The starting design is an antibody Fv modelled against loops of an acetyltransferase from Xanthomonas campestris pv. translucens. Its heavy chain (HC) covers the N-terminal part of the site, and its light chain (LC) covers the loops that follow in sequence. All structures and binding outcomes here are computed, and none has been tested by experiment.

The target sequence, which may be one domain of the protein, is: MVGAGAIIGAHCDIAYNAWIGTAAVLEHGAKIGASAWIDAGVFVGAQAVIGSHATLGRRVDIAAGVRVGKRCTVDVRGCYRSDIAVGTHHLATLRTPVVIIDG

The starting design is: VH: EVQLQQSGADLVKPGASVKLSCTASGFTLTSLILHWVKQRPEQGLEWIGRINPLIGLIKYDPKFQGKATITTDTSSNTAYLQLSSLTSEDTAVYYCASNTVTNDRVSFYWGQGTSVTVSS VL: DIQMTQSPASLSASVGETVTITCRASGNLYGVLAWYQQKQGKSPQLLVYSASNLADGVPSRFSGSGSGTQYSLKINSLQPEDFGSYYCQHHSFREWTFGGGTKLEIK

The predicted pose of the binder on its target:
């Protein structure tokens, strides 16, 4: 699945069931593992490797040559210049609204 | 096939601003990453910056931060480069350019260039 | 930020000679490097992309090579039409960086 406006460089390898979000950019030679989820506006650098079942949140930027391990969740926006170990979770904090109900 | 048509030459005075245009045909602007490049007379190519028009994501070379402003108008399929506080150092040809990939081939598209002359 | 050093800045050679232009980057480009020829008064024209892939219509006497931080453009059997300026470029979708250029003059 490739979203609208996604840009895929030369010699990319996109494995089975990968999801490539709107306006995501896969630099030349990027490799995307099976069932990986690349959300909108993500940048995957040249020859970076995204492990199977990894999830990259909106506008996450993976530097060239970086390897993201299998089943990682990277949801904090930023540029990741070092490898990310298998199963790592970088989650954005969500605030849940407090609902006060009168009896 | 993508074609990039640029606005005509400008003669401007120091201290003024100029806004250059680059209109895409053959593709919608939102399917491109569009770059601007400066070339002073008999000098090399300098990257100014680029925009991903679909999401409005812009990056400038630090040398042009504050000098250059890149914008787009998707309804007219046109990108713009505005240069402010012009000096003689801004006299140059300015290109818009993009690269695309089809079947693992990289294609590069360059506008014809717009000459800007800053003259007192 | 990637910085690119291209050498030589100028080069004079005779028809039939073989010349090599080099480009050194401050960081690994992972092969994402193009070479251009620019004739006076014209937009740059692509010769090589992805370090070694010859663009359509470019004569086979042109070849690119290199990896990591060092890349070269080789022109075998120079022809009169090969004079002009040559530039290397890191052609990432993230940003572009150009080498300083090489002016090739043919006698």
């Amino acid at each position: 699945m490739v979203g609208a406006g996604a840009i895929i460089g030369a010699h990319c390898d996109i494995a089975y069931n990968a999801w490539i979000g709107t306006a995501a950019v896969l630099e030349h030679g990027a490799k995307i593992g099976a069932s990986a989820w690349i959300d909108a506006g993500v940048f995957v650098g040249a020859q970076a490797v995204i492990g199977s079942h990894a999830t990259l949140g909106r506008r996450v930027d993976i530097a060239a040559g970086v390897r993201v391990g299998k089943r990682c969740t990277v949801d904090v926006r930023g540029c990741y210049r070092s490898d990310i170990a298998v199963g790592t979770h970088h989650l954005a904090t969500l605030r849940t609204p407090v609902v006060i109900i009168d009896g | 096939e993508v074609q990039l048509q640029q606005s005509g030459a400008d003669l401007v005075k120091p201290g003024a601003s100029v806004k250059l245009s680059c209109t895409a045909s053959g593709f919608t602007l939102t399917s491109l990453i569009l770059h601007w490049v400066k070339q002073r007379p008999e000098q090399g190519l300098e990257w100014i910056g680029r925009i991903n028009p679909l999401i409005g994501l812009i990056k400038y070379d630090p040398k042009f931060q504050g000098k250059a402003t890149i914008t787009t108008d998707t309804s007219s399929n046109t990108a713009y480069l505005q240069l402010s506080s012009l000096t003689s150092e801004d006299t140059a040809v300015y290109y818009c350019a993009s690269n695309t990939v089809t079947n693992d081939r990289v294609s590069f598209y360059w506008g014809q260039g717009t000459s800007v002359t800053v003259s007192s | 930020d990637i910085q690119m050093t291209q050498s030589p800045a100028s080069l004079s050679a005779s028809v039939g000679e073989t010349v090599t232009i080099t480009c050194r980057a401050s960081g690994n480009l992972y092969g994402v490097l193009a070479w251009y020829q620019q004739k006076q008064g014209k937009s740059p024209q692509l010769l090589v992309y992805s370090a070694s892939n010859l663009a359509d219509g470019v004569p086979s006497r042109f070849s690119g090579s290199g990896s990591g931080t060092q890349y070269s453009l080789k022109i075998n059997s120079l022809q009169p039409e090969d004079f002009g300026s040559y530039y290397c470029q890191h052609h990432s979708f993230r940003e572009w960086t150009f080498g300083g250029g090489t002016k090739l003059e043919i006698k």

Numbering runs sequentially along each chain and follows no antibody scheme. Binder residues are marked HC or LC, and unmarked residues belong to the target.

At the outset, HC Ile33 rests on Ile7, HC Leu54 and HC Ile55 meet Ala23, HC Val101 covers Gly9 and Ala10, and HC Asp104 hydrogen-bonds to His11. LC Phe93 spans Ile7, Gly9, Val25, Glu27, His28 and Phe43. Beside it, LC Ser92 hydrogen-bonds to Glu27 and LC Arg94 forms a salt bridge with Asp61. LC Val32 and LC His91 touch His28, while LC Tyr30 lies across Ala46, Gln47, Ala64 and Gly65. Each mutant is built on and compared with the incumbent, the best design up to that point.

The first mutant changes LC Tyr30 to Phe in CDR-L1, and computed binding is essentially unchanged. The ring loses touch with Ala46 but still lies against Gln47, Ala64 and Gly65, and its backbone still hydrogen-bonds to Gln47. The hydroxyl therefore appears dispensable. The starting design remains the incumbent.

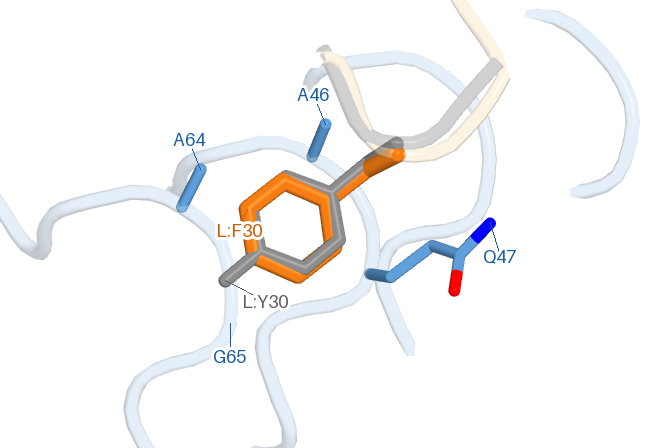
LC Tyr30 to Phe beside Ala46, Gln47, Ala64 and Gly65, with the old side chain in gray, the new one in orange and target residues in blue. Here and below, any dashes link polar atoms that lie close in one sampled model; the text goes by what most predictions agree on, which may be fewer bonds.

Changing HC Asp104 to Asn in CDR-H3 leaves predicted binding about level and is not carried forward. The amide keeps both the packing against His11 and the hydrogen bond to its backbone, but drops the bond to its side chain. Neither that bond nor the negative charge seems essential.

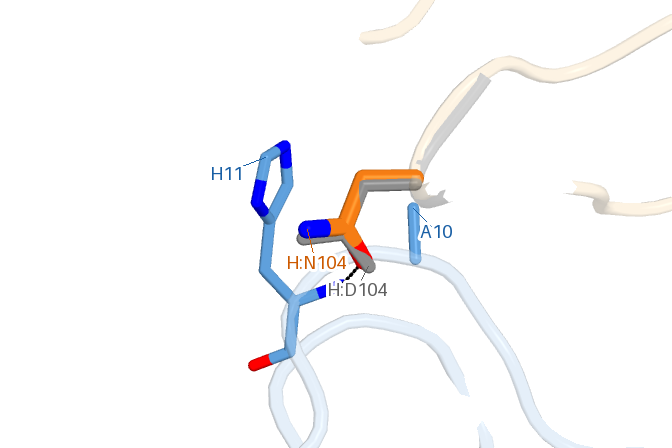
HC Asp104 to Asn, shown with Ala10 and His11.

A mutant combining HC Asn52 to Gln and HC Leu57 to Arg, both in CDR-H2, is predicted to bind more tightly. The asparagine only grazes Ala23, and the leucine has no consistent partner. In their place, glutamine hydrogen-bonds to the backbone of Ala23, and arginine to the backbones of Ala23 and Gly41. Small target residues tend to leave their main chain accessible, which plausibly suits longer hydrogen-bond donors. The individual contributions cannot be separated, and both replacements enter the incumbent.

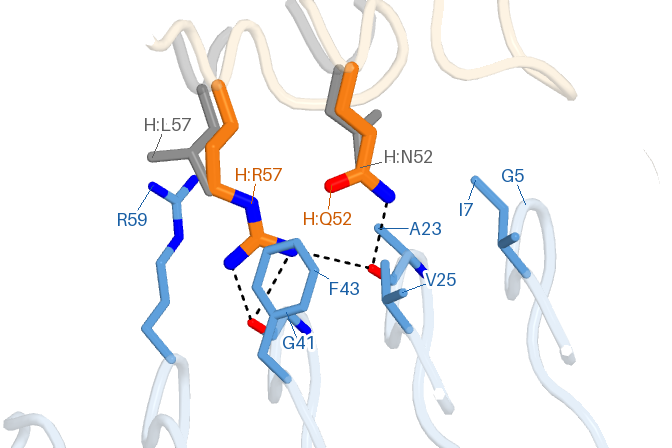
HC Asn52 to Gln and HC Leu57 to Arg, with target residues including Ala23, Gly41, Phe43 and Arg59.

With HC Leu32 to Tyr, LC Tyr30 to Ser and LC Phe93 to Ile together, computed binding goes down. HC position 32, in CDR-H1, merely brushes Ile7 with either side chain. LC Ser30 gives up Gln47, Ala64 and Gly65 and touches His28 instead. In CDR-L3, LC Ile93 retains packing only against Val25 and Glu27, and its backbone no longer bonds to Glu27.

Contacts shift elsewhere too. HC Val101 trades its packing for a backbone bond to Ala10, HC Asn103 takes over the His11 backbone from HC Asp104, and LC Arg94 gains a salt bridge with Glu27. These gains apparently fail to offset the loss of the LC aromatic rings, although no single replacement can be blamed. The incumbent stands.

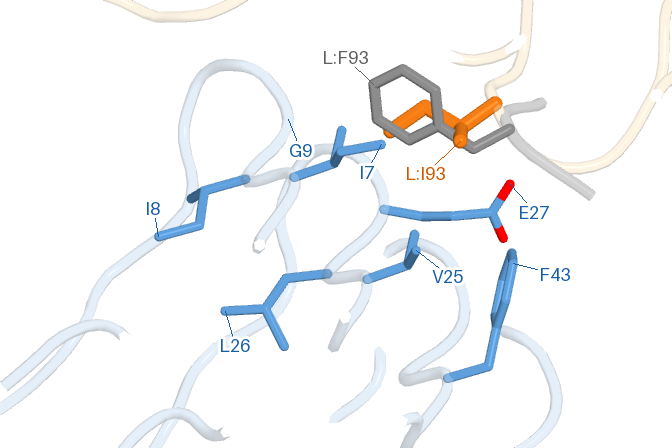
LC Phe93 to Ile, with target residues including Ile7, Gly9, Val25, Glu27 and Phe43.

HC Val106 to Ile, in CDR-H3, makes no appreciable difference to computed binding. The extra carbon turns glancing contact with Ala10 and His28 into steady packing, but LC His91 loses its own contact with His28. The gain and loss may cancel, and the incumbent is unchanged.

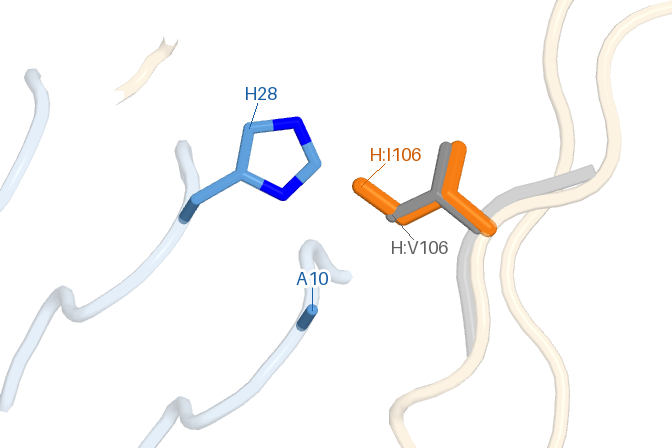
HC Val106 to Ile next to Ala10 and His28.

The CDR-H1 mutant HC Ser31 to Asn is predicted to bind about as tightly as the incumbent and is set aside. Serine skims Ile7, and asparagine skims Gly5 and Ile7. Both seem too peripheral to contribute much.

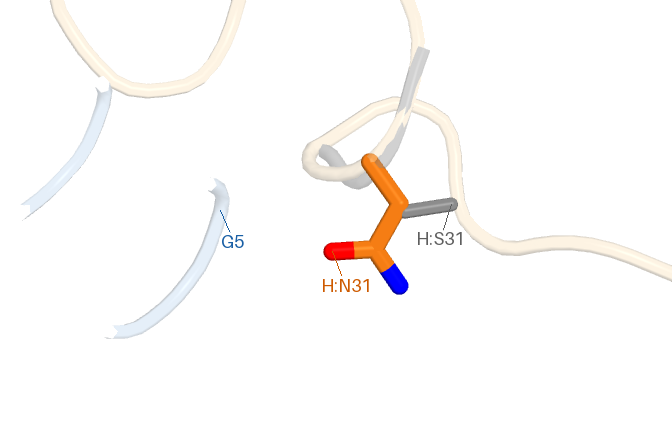
HC Ser31 to Asn near Gly5.

Combining HC Gln52 to Ser, HC Val101 to Trp and LC Val32 to Thr is predicted to destabilize the complex severely. No reliable binding arrangement emerges, so new contacts cannot be assigned. Serine may be too short to reach the Ala23 backbone, tryptophan may be too large where CDR-H3 meets Gly9 and Ala10, and threonine adds polarity where CDR-L1 touches His28. Any of these could be responsible, and none is kept.

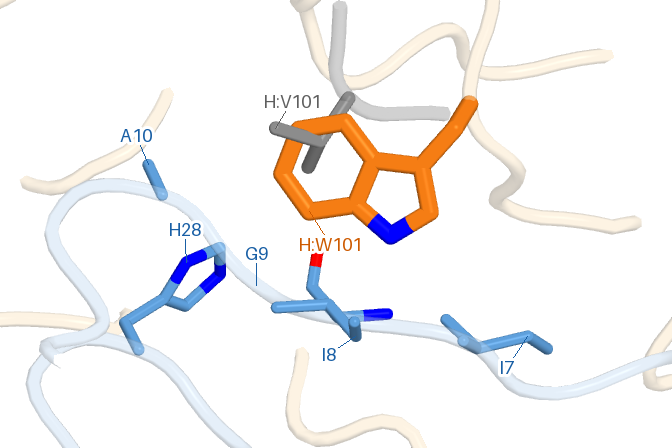
HC Val101 to Trp, shown with Ile7, Ile8, Gly9, Ala10 and His28.

Changing LC Ser92 to Thr in CDR-L3 holds computed binding steady. The hydrogen bond to Glu27 gives way to packing against the same residue, which suggests that a small side chain can do without this bond. The incumbent keeps its serine.

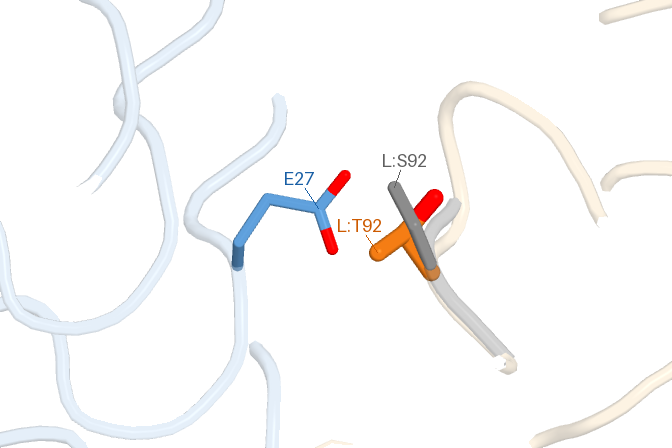
LC Ser92 to Thr beside Glu27.

When LC Tyr30 is changed to Thr on its own, computed binding goes down sharply. Tyrosine lies against Gln47, Ala64 and Gly65, whereas the threonine mutant cannot be placed on the target with confidence and is discarded. Since phenylalanine is tolerated, the flat aromatic surface is probably what matters. Ring loss may not explain the full size of the drop, however, because the earlier mutant with serine here still adopts a defined pose.

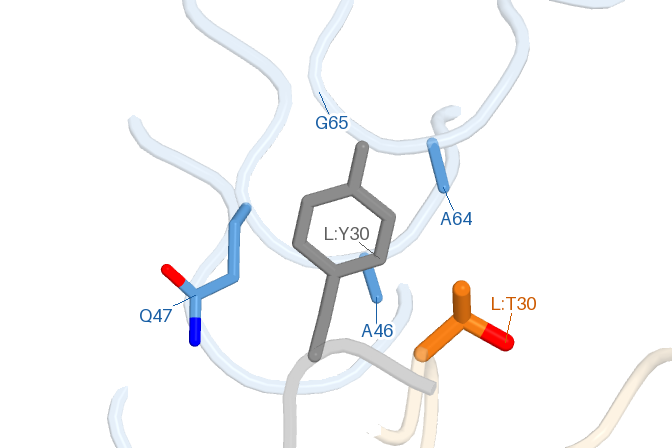
LC Tyr30 to Thr, shown with Ala46, Gln47, Ala64 and Gly65.

HC Leu54 to Met, HC Asn99 to Asp and HC Val106 to Ile are together predicted to stabilize the complex. In CDR-H2, the longer, more flexible methionine keeps leucine's contacts with Gly5 and Ala23 and also reaches Ala4. HC position 99, in CDR-H3, has no lasting target contact as either residue. HC Ile106 again settles against Ala10 and His28 while LC His91 loses His28. Because that replacement is neutral alone, the gain probably comes from one of the others or from the combination. All three pass into the incumbent.

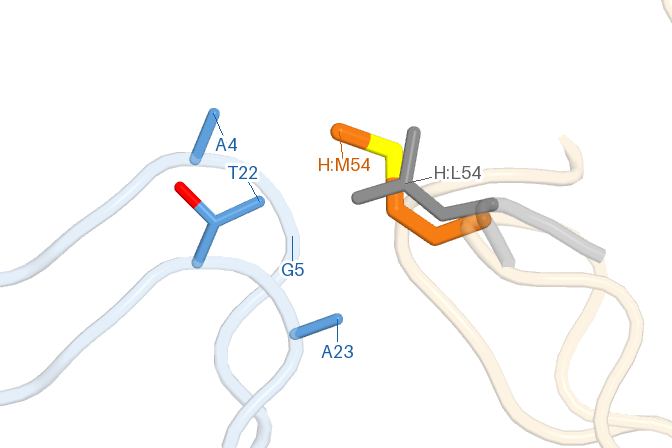
HC Leu54 to Met beside Ala4, Gly5, Thr22 and Ala23.

The mutant carrying HC Ser31 to Gly, HC Arg57 to Tyr and LC Ser92 to Gly is predicted to bind far more weakly. HC Tyr57 leans on Phe43 but lacks arginine's hydrogen bonds to the Ala23 and Gly41 backbones. LC Gly92 loses the bond to Glu27, and HC Gly31 loses a marginal contact with Ile7. The missing arginine bonds are a plausible cause, and the glycines may also loosen their loops, but the effects are not isolated. The incumbent is retained.

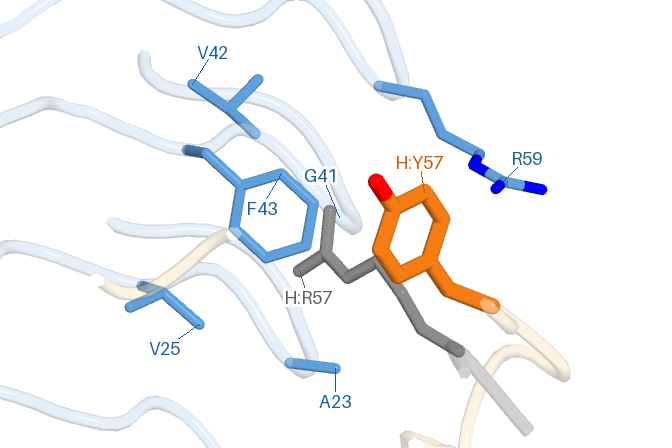
HC Arg57 to Tyr, with target residues including Ala23, Gly41, Phe43 and Arg59.

Pairing HC Val101 to Phe with LC Ser50 to Gly is predicted to destabilize the complex, and neither is adopted. Phenylalanine covers Gly9 and Ala10 just as valine does, while glycine removes a faint CDR-L2 contact with His11. LC His91 regains His28, but HC Asp104 loses its packing and backbone hydrogen bond with His11, and HC Arg57 loses its bond to Ala23. The larger ring may push neighbouring contacts apart, though the glycine could share responsibility.

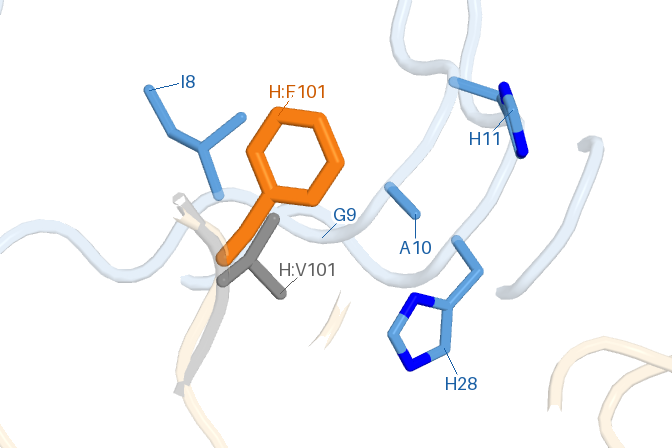
HC Val101 to Phe, shown with Ile8, Gly9, Ala10, His11 and His28.

With HC Phe108 changed to Thr in CDR-H3, computed binding goes up, and this mutant becomes the incumbent. Neither side chain makes steady contact with the target, so direct interactions do not explain the result. Elsewhere, LC Ser50 gains a hydrogen bond to His11 and LC His91 returns to His28, while HC Asp104 stops packing against His11. The smaller residue may let the loop and the adjacent LC sit differently.

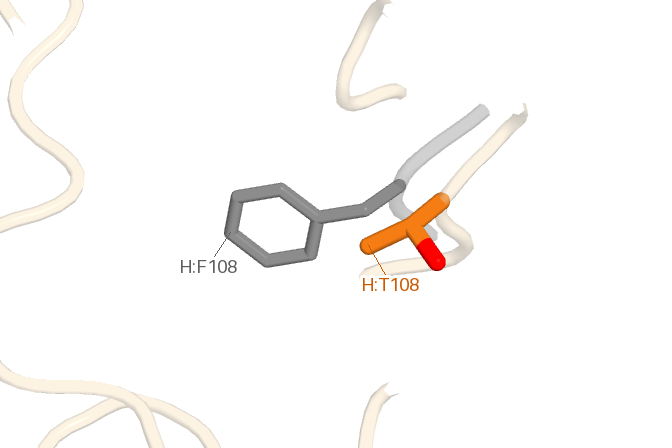
HC Phe108 to Thr, with no target residue near enough to be drawn.

A CDR-H1 mutant with HC Ser31 to Tyr and HC Ile33 to Tyr is predicted to bind more weakly. HC Tyr31 rests on Gly5 where serine only skims Ile7, and HC Tyr33 preserves isoleucine's contact with Ile7. A close approach between the positive charges of HC Arg57 and target Arg59 also disappears. These contacts do not account for the decline, and both replacements are dropped.

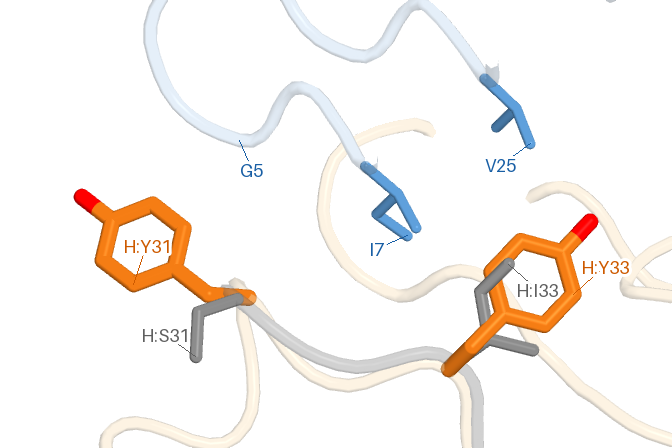
HC Ser31 to Tyr and HC Ile33 to Tyr near Gly5, Ile7 and Val25.

For LC Ser92 to Tyr, computed binding goes down and the incumbent stays. The ring lies against Glu27 and Ala46 in place of serine's hydrogen bond to Glu27. Nearby, LC Arg94 gains a bond from its backbone to Glu27 but loses one to the backbone of Ile62. Since threonine also gives up serine's bond without penalty, bulk is the likelier problem.

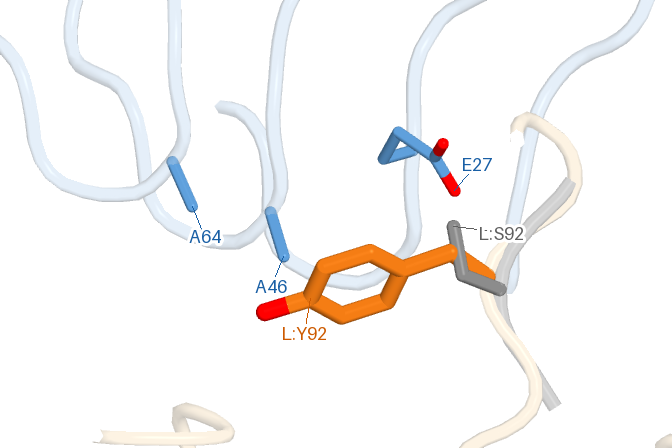
LC Ser92 to Tyr beside Glu27, Ala46 and Ala64.

The best design overall carries six replacements, all in the HC: Asn52 to Gln, Leu54 to Met, Leu57 to Arg, Asn99 to Asp, Val106 to Ile and Phe108 to Thr. It is predicted to bind far more tightly than the starting design, and its interface is modelled with confidence.

Its sequence is: VH: EVQLQQSGADLVKPGASVKLSCTASGFTLTSLILHWVKQRPEQGLEWIGRIQPMIGRIKYDPKFQGKATITTDTSSNTAYLQLSSLTSEDTAVYYCASDTVTNDRISTYWGQGTSVTVSS VL: DIQMTQSPASLSASVGETVTITCRASGNLYGVLAWYQQKQGKSPQLLVYSASNLADGVPSRFSGSGSGTQYSLKINSLQPEDFGSYYCQHHSFREWTFGGGTKLEIK

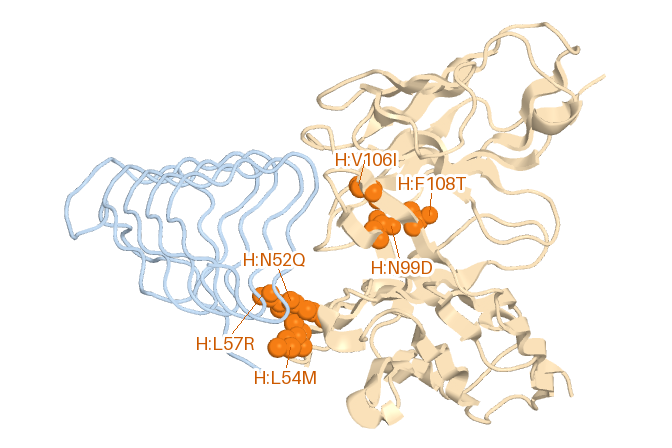
The whole final complex, with the target in pale blue, the binder in pale orange and side chains that differ from the start as orange spheres.

Against this target, the predictions favor broad aromatic packing from the LC combined with HC hydrogen bonds to the target backbone. LC position 30 does best with Tyr or Phe over Gln47, Ala64 and Gly65. LC Phe93 covers the patch around Ile7, Val25 and Phe43, flanked by a small Ser or Thr at LC position 92 and by LC Arg94, which pairs with Asp61. Long donors, HC Gln52 and HC Arg57, are favored as a pair for the backbone at Ala23 and Gly41, despite nearby Arg59. Either Asp or Asn at HC position 104 serves the His11 backbone.

Moderately sized nonpolar side chains complete the modelled interface: HC Ile33 on Ile7, HC Met54 on Ala4, Gly5 and Ala23, HC Val101 on Gly9 and Ala10, and HC Ile106 on Ala10 and His28. Away from the contact surface, Thr is favored over Phe at HC position 108. The predictions most directly disfavor Thr at LC position 30 and Tyr at LC position 92. On the less certain evidence of combined replacements, they also argue against removing HC Arg57 or LC Phe93, and against placing large aromatic rings at HC positions 31, 33 and 101.